Biochemist: The target is a polymerase beta nucleotidyltransferase domain-containing protein from Candidatus Gribaldobacteria, possibly just one domain of it.

Its sequence is: MVMNLKINKGKIKEIAQKYNLEMVLLFGSQVNGRTKPDSDIDIAYSAQKLLSTDEKIGLNNELCDLFHKDIVDQVDIRNANPLLLHEISTNSQLLFGKEIDYIKFRTRAFRVFIDSESLFKLKESLIKKRQKFLSEMIYAK

The starting minibinder, our first baseline, is: PSDLTDDELRRIASRMNVEELEAYLFEQMAAMREERRAAGPEEAARIRRKEDRAIEIFEDELERAVEERRAQ

Where is the site?

Structural biologist: On a helical stretch of the target from E99 to S118, facing binder helices 2 and 3. The binder has 72 residues, so higher numbers always belong to the target. Every structure here is a computed model, and every binding effect is predicted from those models rather than measured.

Biochemist: Take E22→L, M29→E and R36→D in helix 2. E22 touches target I103 and pairs with R106, M29 rests against T107, F110 and R111, and R36 pairs with D115. Do these substitutions bring stronger predicted binding than the baseline's?

Structural biologist: No, predicted binding weakens greatly, and no reliable bound arrangement emerges. Two salt bridges are forfeited and D36 may repel target D115, though the individual effects can't be separated.

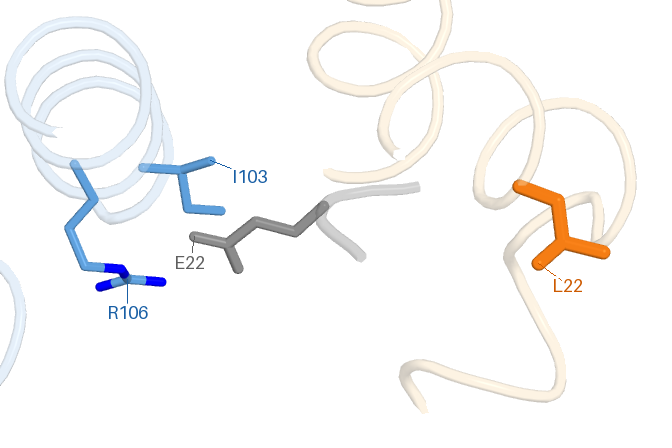
E22→L is overlaid on the baseline pose, with the old side chain gray, the new one orange, and target I103 and R106 blue. In every panel, a dashed line is a polar contact in that particular model; the text goes by what most predictions agree on, which may be fewer bonds.

Biochemist: R36 and helix 3's R48 both form salt bridges with target D115, and R48 lies near the like-charged R111. With R36→I and R48→Q, is predicted binding stronger or weaker?

Structural biologist: Weaker. I36 has no steady contact, and Q48 only grazes R111. The hydrogen bond to the I114 backbone passes from binder R33 to R37. Losing both bridges to D115 probably outweighs any relief from repulsion.

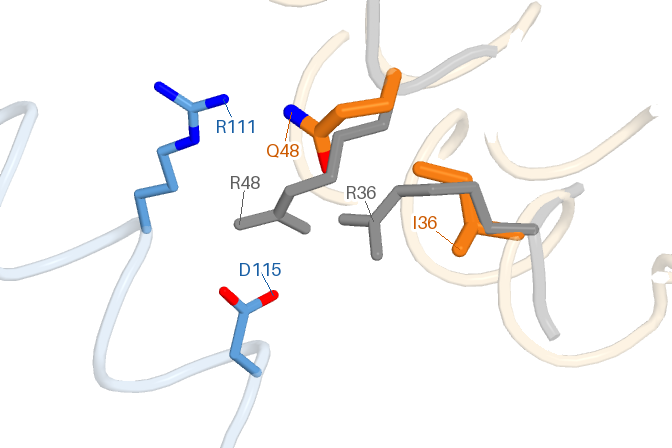
R36→I and R48→Q are shown with target R111 and D115.

Biochemist: What verdict would you give M29→N, R33→N and R69→N? M29 lies against target F110 and its neighbours, R33 holds I114 and pairs with D115, and helix 3's R69 pairs with E99.

Structural biologist: Unfavourable; predicted binding goes far down, with no convincing placement. Short, polar asparagines probably supply neither the nonpolar packing nor the charge pairing.

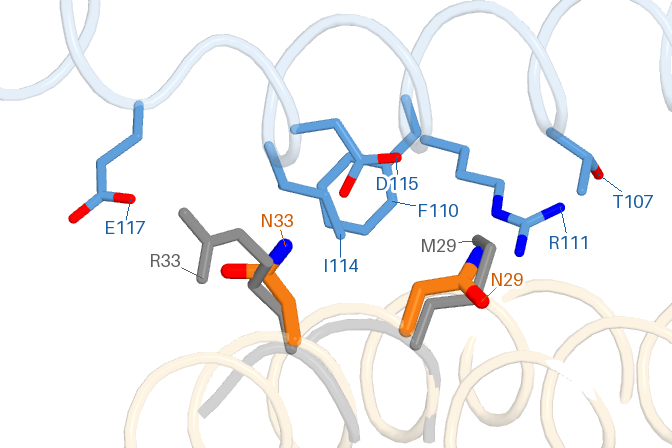
M29→N and R33→N are overlaid on the baseline pose beside target F110, R111, I114 and D115.

Biochemist: Can you tell me whether F26→L, R33→Y and R48→Q damage the interface? F26, in helix 2, lies against target R106, T107 and F110, while both arginines pair with D115.

Structural biologist: No, predicted binding holds about level, and the baseline stays. The binder shifts, with L26 retaining T107 and F110, Y33 retaining I114, and Q48 brushing R111. A new salt bridge from binder E63 to target K104 may help offset those lost.

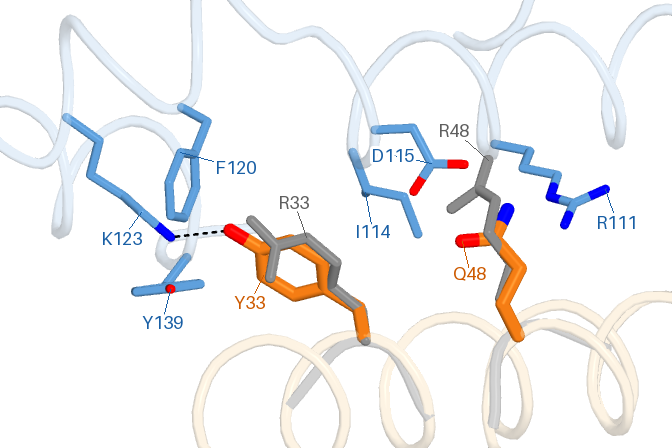
R33→Y and R48→Q appear near target R111, I114 and D115, with the old binder overlaid on the new pose.

Biochemist: Do M29→E and R33→L, at the contacts with target F110 and I114 respectively, strengthen predicted binding?

Structural biologist: No, modelled binding weakens sharply, and the binder's position becomes uncertain. A carboxylate against F110 may be costly, but R33's polar bonds are removed too.

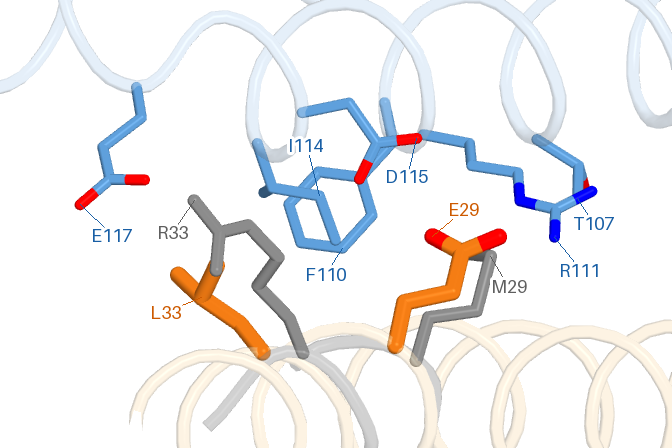
M29→E and R33→L are overlaid on the baseline pose beside target T107, F110, I114 and D115.

Biochemist: E22 pairs with target R106, while in helix 3, D52 pairs with R111 and E59 leans on K104. Pick the word for modelled binding with E22→P, D52→S and E59→D: stronger or weaker?

Structural biologist: Much weaker in the prediction, without a dependable complex. Two salt bridges lose their acids, and proline may also disturb helix 2.

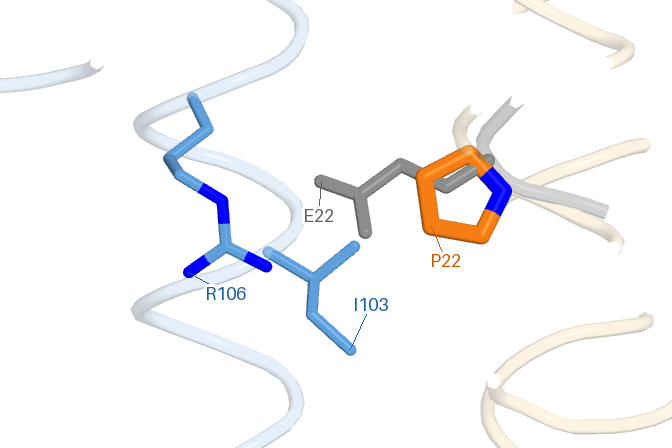
E22→P is overlaid on the baseline pose beside target I103 and R106.

Biochemist: What is your verdict on E59→R alone, at that contact with target K104?

Structural biologist: Unfavourable; expected binding drops steeply, and no clear docking emerges. The likely cause is a positive charge placed near the target's positive K104 and R108.

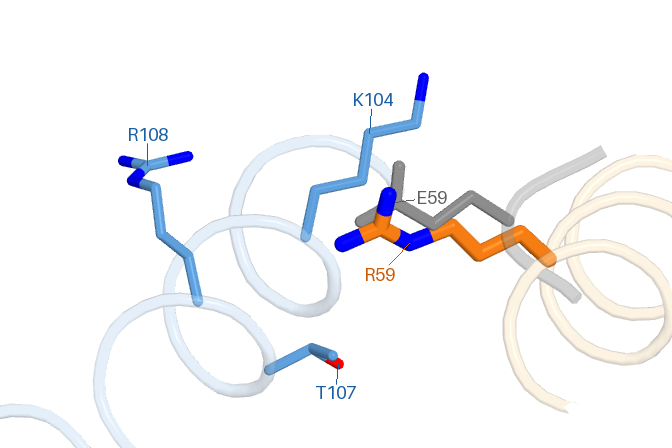
E59→R is shown with target K104, T107 and R108.

Biochemist: Do R36→K, E59→K and R69→K damage the interface? The original residues meet target D115, K104 and E99, respectively.

Structural biologist: Yes, binding is predicted to suffer badly, with no trustworthy arrangement. Two substitutions preserve charge, so the reversal at 59 is the main suspect, given the result with arginine there.

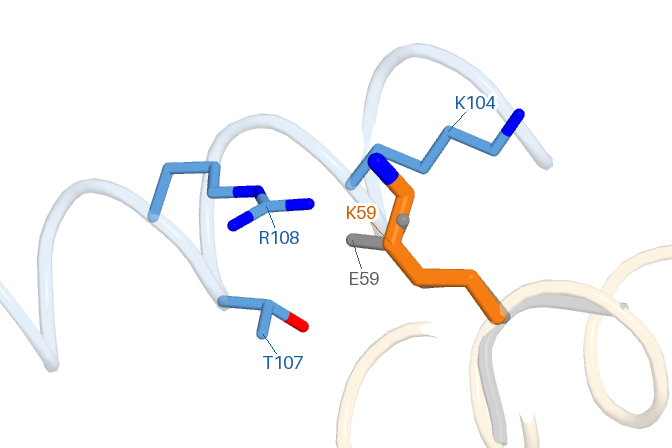
E59→K is overlaid on the baseline pose beside target K104, T107 and R108.

Biochemist: Helix 2's R37 grazes target E117, while helix 3's E63 rests on I100 and R69 pairs with E99. Do R37→Q, E63→D and R69→K bring stronger predicted binding?

Structural biologist: No, predicted binding weakens. K69 keeps its salt bridge, but Q37 only brushes S118, D63 scarcely reaches I100 and K104, and binder R33 loses its bridge to D115. Aspartate may be too short at 63, though that isn't isolated.

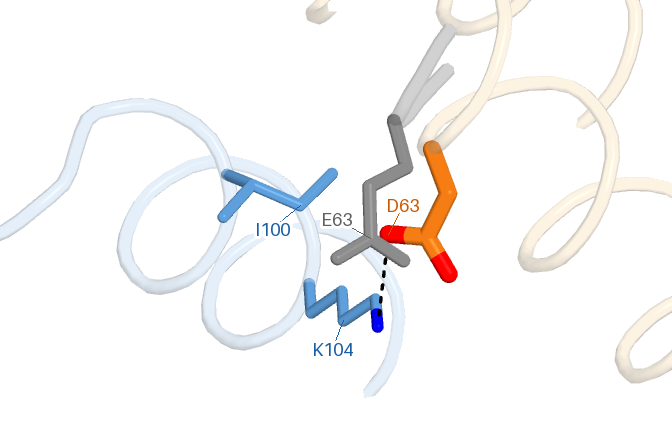
E63→D is shown with target I100 and K104.

Biochemist: F26 covers target R106, T107 and F110, and helix 3's V66 touches E99. Is expected binding stronger or weaker with F26→K and V66→R?

Structural biologist: Far weaker, as computed, and the binder finds no settled position. Lysine may be repelled by R106, and arginine may fit poorly where compact valine sits.

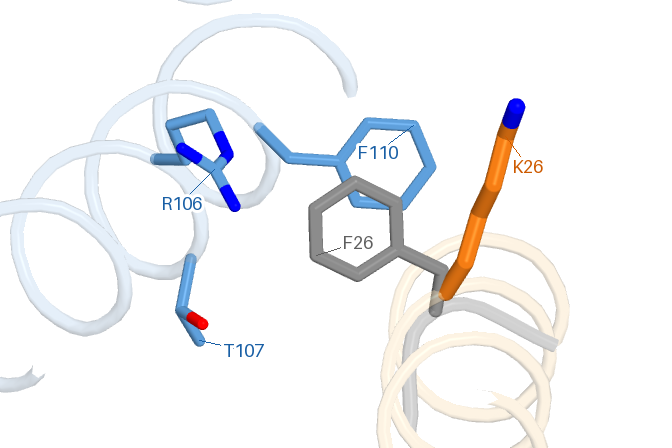
F26→K is overlaid on the baseline pose beside target R106, T107 and F110.

Biochemist: How would you judge F26→Y, D52→Y and E59→N, where the old residues meet target F110, R111 and K104?

Structural biologist: Unfavourable; predicted binding falls a long way, with no credible placement. Removing two acids that face a basic surface is a plausible cause, and the bulky tyrosines may contribute.

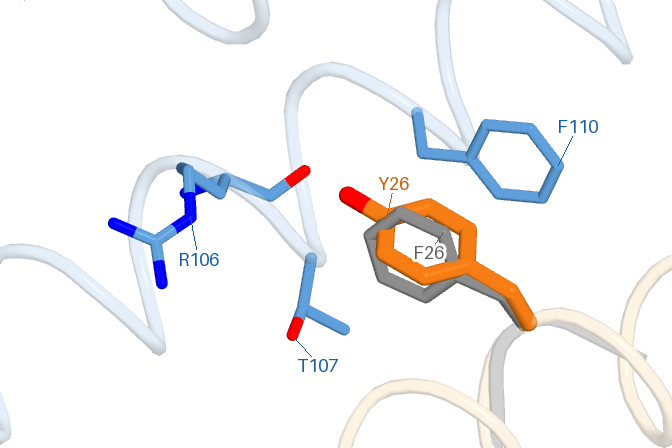
F26→Y is overlaid on the baseline pose beside target R106, T107 and F110.

Biochemist: Would R36→A and D52→E harm the interface? R36 bridges to target D115, and D52 to R111.

Structural biologist: Yes, modelled binding suffers severely, and the complex is poorly defined. Alanine cannot pair with D115, and the longer glutamate may misplace its charge. Either could be responsible.

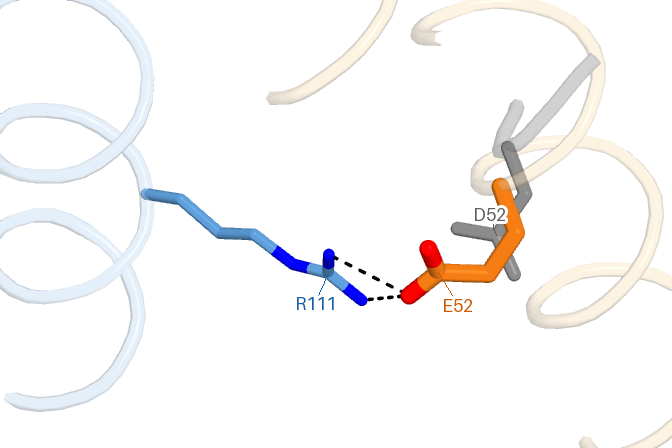
D52→E is shown with target R111.

Biochemist: Do R33→A, E42→A and D60→E give stronger predicted binding than the baseline's? R33 touches target I114, hydrogen-bonds to its backbone and pairs with D115. The two helix 3 acids have no steady target contact.

Structural biologist: Yes, predicted binding strengthens, and this design becomes the baseline. A33 still touches I114, while A42 and E60 stay out of contact. Binder R48 now lies against R111, and E63 bridges to K104. A smaller residue at 33 may let the helices settle differently, but no single substitution can take the credit.

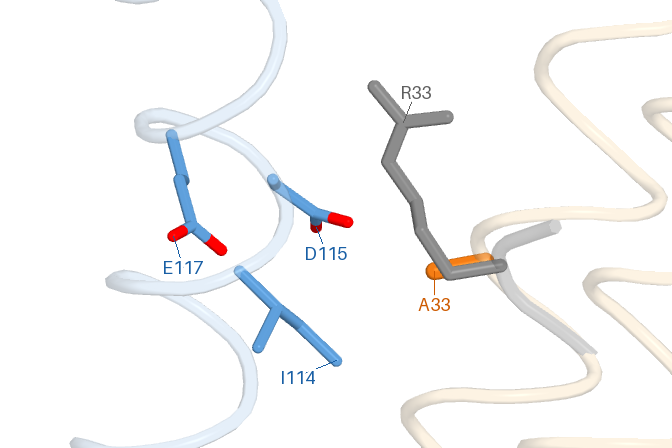
R33→A is shown with target I114, D115 and E117.

Biochemist: In helix 3, I55 presses against target R111, and V66 against E99. Is computed binding stronger or weaker with I55→V and V66→A?

Structural biologist: Predicted binding is much weaker. V55 only skims T107 and R111, A66 hardly reaches E99, and binder R48 loses its packing against R111. The larger nonpolar groups probably help by covering the hydrocarbon stems of those charged target residues.

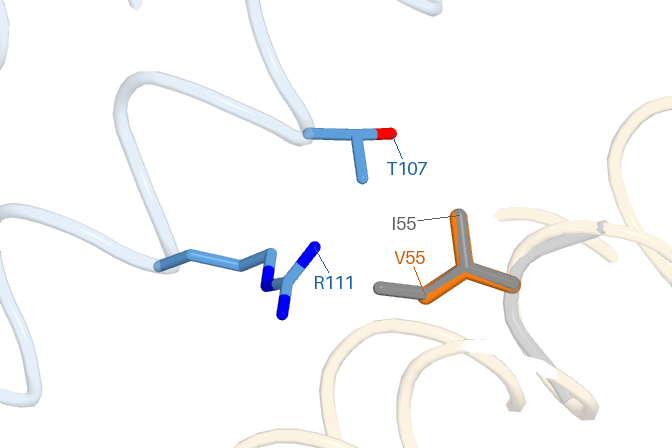
I55→V appears near target T107 and R111, with the old binder overlaid on the new pose.

Biochemist: What verdict does M29→E get on its own? In this baseline, M29 contacts target T107 and F110.

Structural biologist: Unfavourable; computed binding goes down sharply. E29 touches the same residues, and binder R36 now sits near the like-charged R111. Contact alone seems insufficient: partly burying a carboxylate strips away its water, a cost methionine largely avoids.

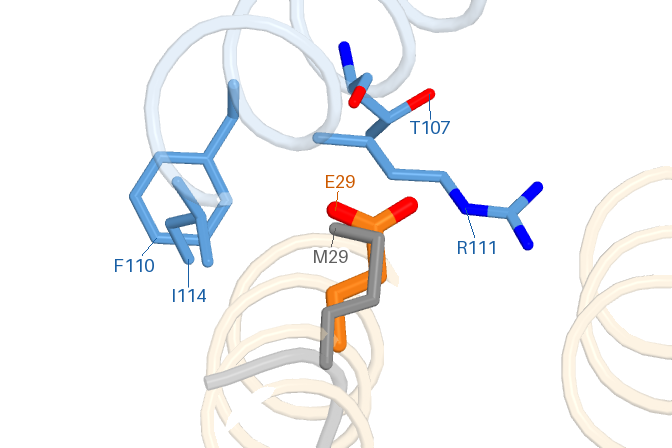
M29→E is shown with target T107, F110, R111 and I114.

Biochemist: Can you tell me whether S14→D damages the interface? S14 is in helix 1, without steady target contact.

Structural biologist: No, it is predicted to benefit binding, and it joins the baseline. D14 makes no steady contact either, and binder A33 loses its packing against I114. The contacts don't explain this gain.

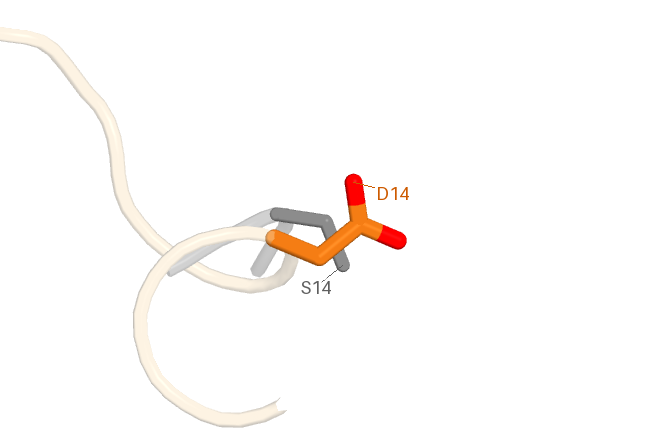
S14→D is shown, with no target residue close enough to draw.

Biochemist: Do R37→K, R48→I and E59→K strengthen modelled binding? Here R37 rests on target S118, R48 touches R111 and pairs with D115, and E59 touches K104 and pairs with R108.

Structural biologist: No, expected binding weakens greatly, leaving no reliable docking. A positive residue at 59 again probably meets repulsion, and isoleucine cannot replace the bridge to D115.

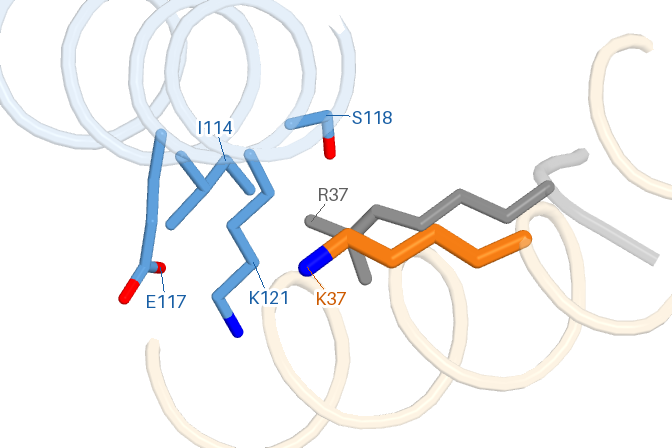
R37→K is shown with target I114, E117, S118 and K121.

Biochemist: Which word fits predicted binding with F26→P and E59→D, stronger or weaker? F26 still meets target R106, T107 and F110, and E59 meets K104 and R108.

Structural biologist: Weaker, by prediction. D59 keeps both partners, whereas P26 keeps only F110. Binder L25 gains packing against T107, but R48 and V66 lose theirs against R111 and E99. Proline may strain helix 2, although the shorter acid could also matter.

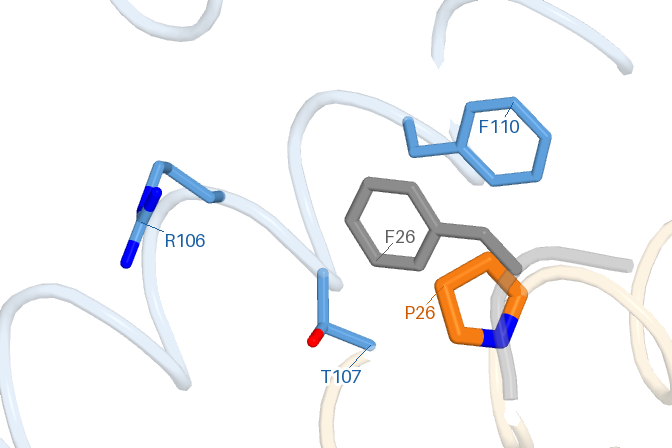
F26→P is shown with target R106, T107 and F110.

Biochemist: What verdict would you give L25→Q with F26→H? In helix 2, L25 just grazes target T107, and F26 has those same partners.

Structural biologist: Favourable; predicted binding goes up, and both enter the baseline. Q25 hydrogen-bonds to T107 and H26 stays against F110, although binder E19 comes near the like-charged E99. An amide plausibly suits threonine's hydroxyl better than leucine does, but the two substitutions aren't separated.

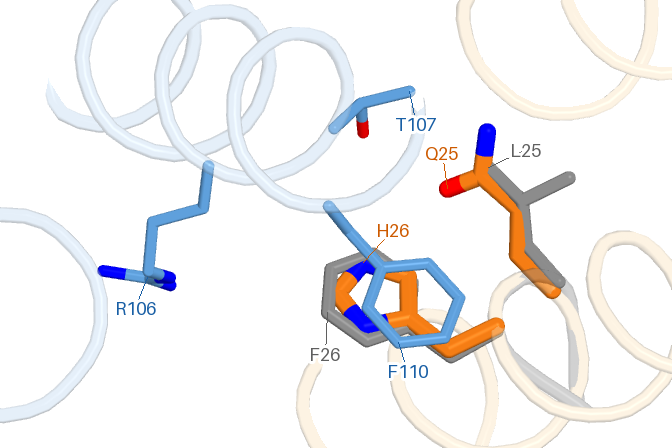
L25→Q and F26→H are shown with target R106, T107 and F110.

Biochemist: Which design is best overall?

Structural biologist: That one, which is predicted to bind far better than the start. It carries S14→D, L25→Q, F26→H, R33→A, E42→A and D60→E.

Its sequence is: PSDLTDDELRRIADRMNVEELEAYQHEQMAAMAEERRAAGPAEAARIRRKEDRAIEIFEEELERAVEERRAQ

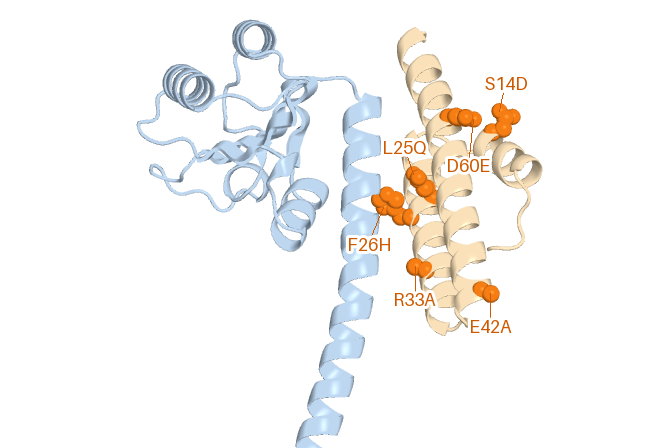
The whole final complex shows the target in pale blue and the binder in pale orange, with side chains that differ from the start as orange spheres.

Biochemist: So what does this target want from a binder?

Structural biologist: The predictions favour nonpolar packing surrounded by matched charges. Binder M29 and A30 cover target F110, I55 lies along R111, L62 meets I103, and V66 meets E99. A hydrogen-bonding glutamine at 25 appears to suit T107. Position 26 touches F110 but needn't be phenylalanine, and 33 can be small, at least in these combinations.

Acids are favoured opposite the target's basic residues: E22 at R106, E51 and D52 at R111, and E59 at K104. Arginines are favoured opposite its acids: R36 and R48 at D115, and R69 at E99.

The clearest things to avoid are glutamate at 29 and a positive charge at 59. Combined substitutions also argue, less directly, against replacing R36 or D52, shortening I55 and V66 together, and putting proline in helix 2.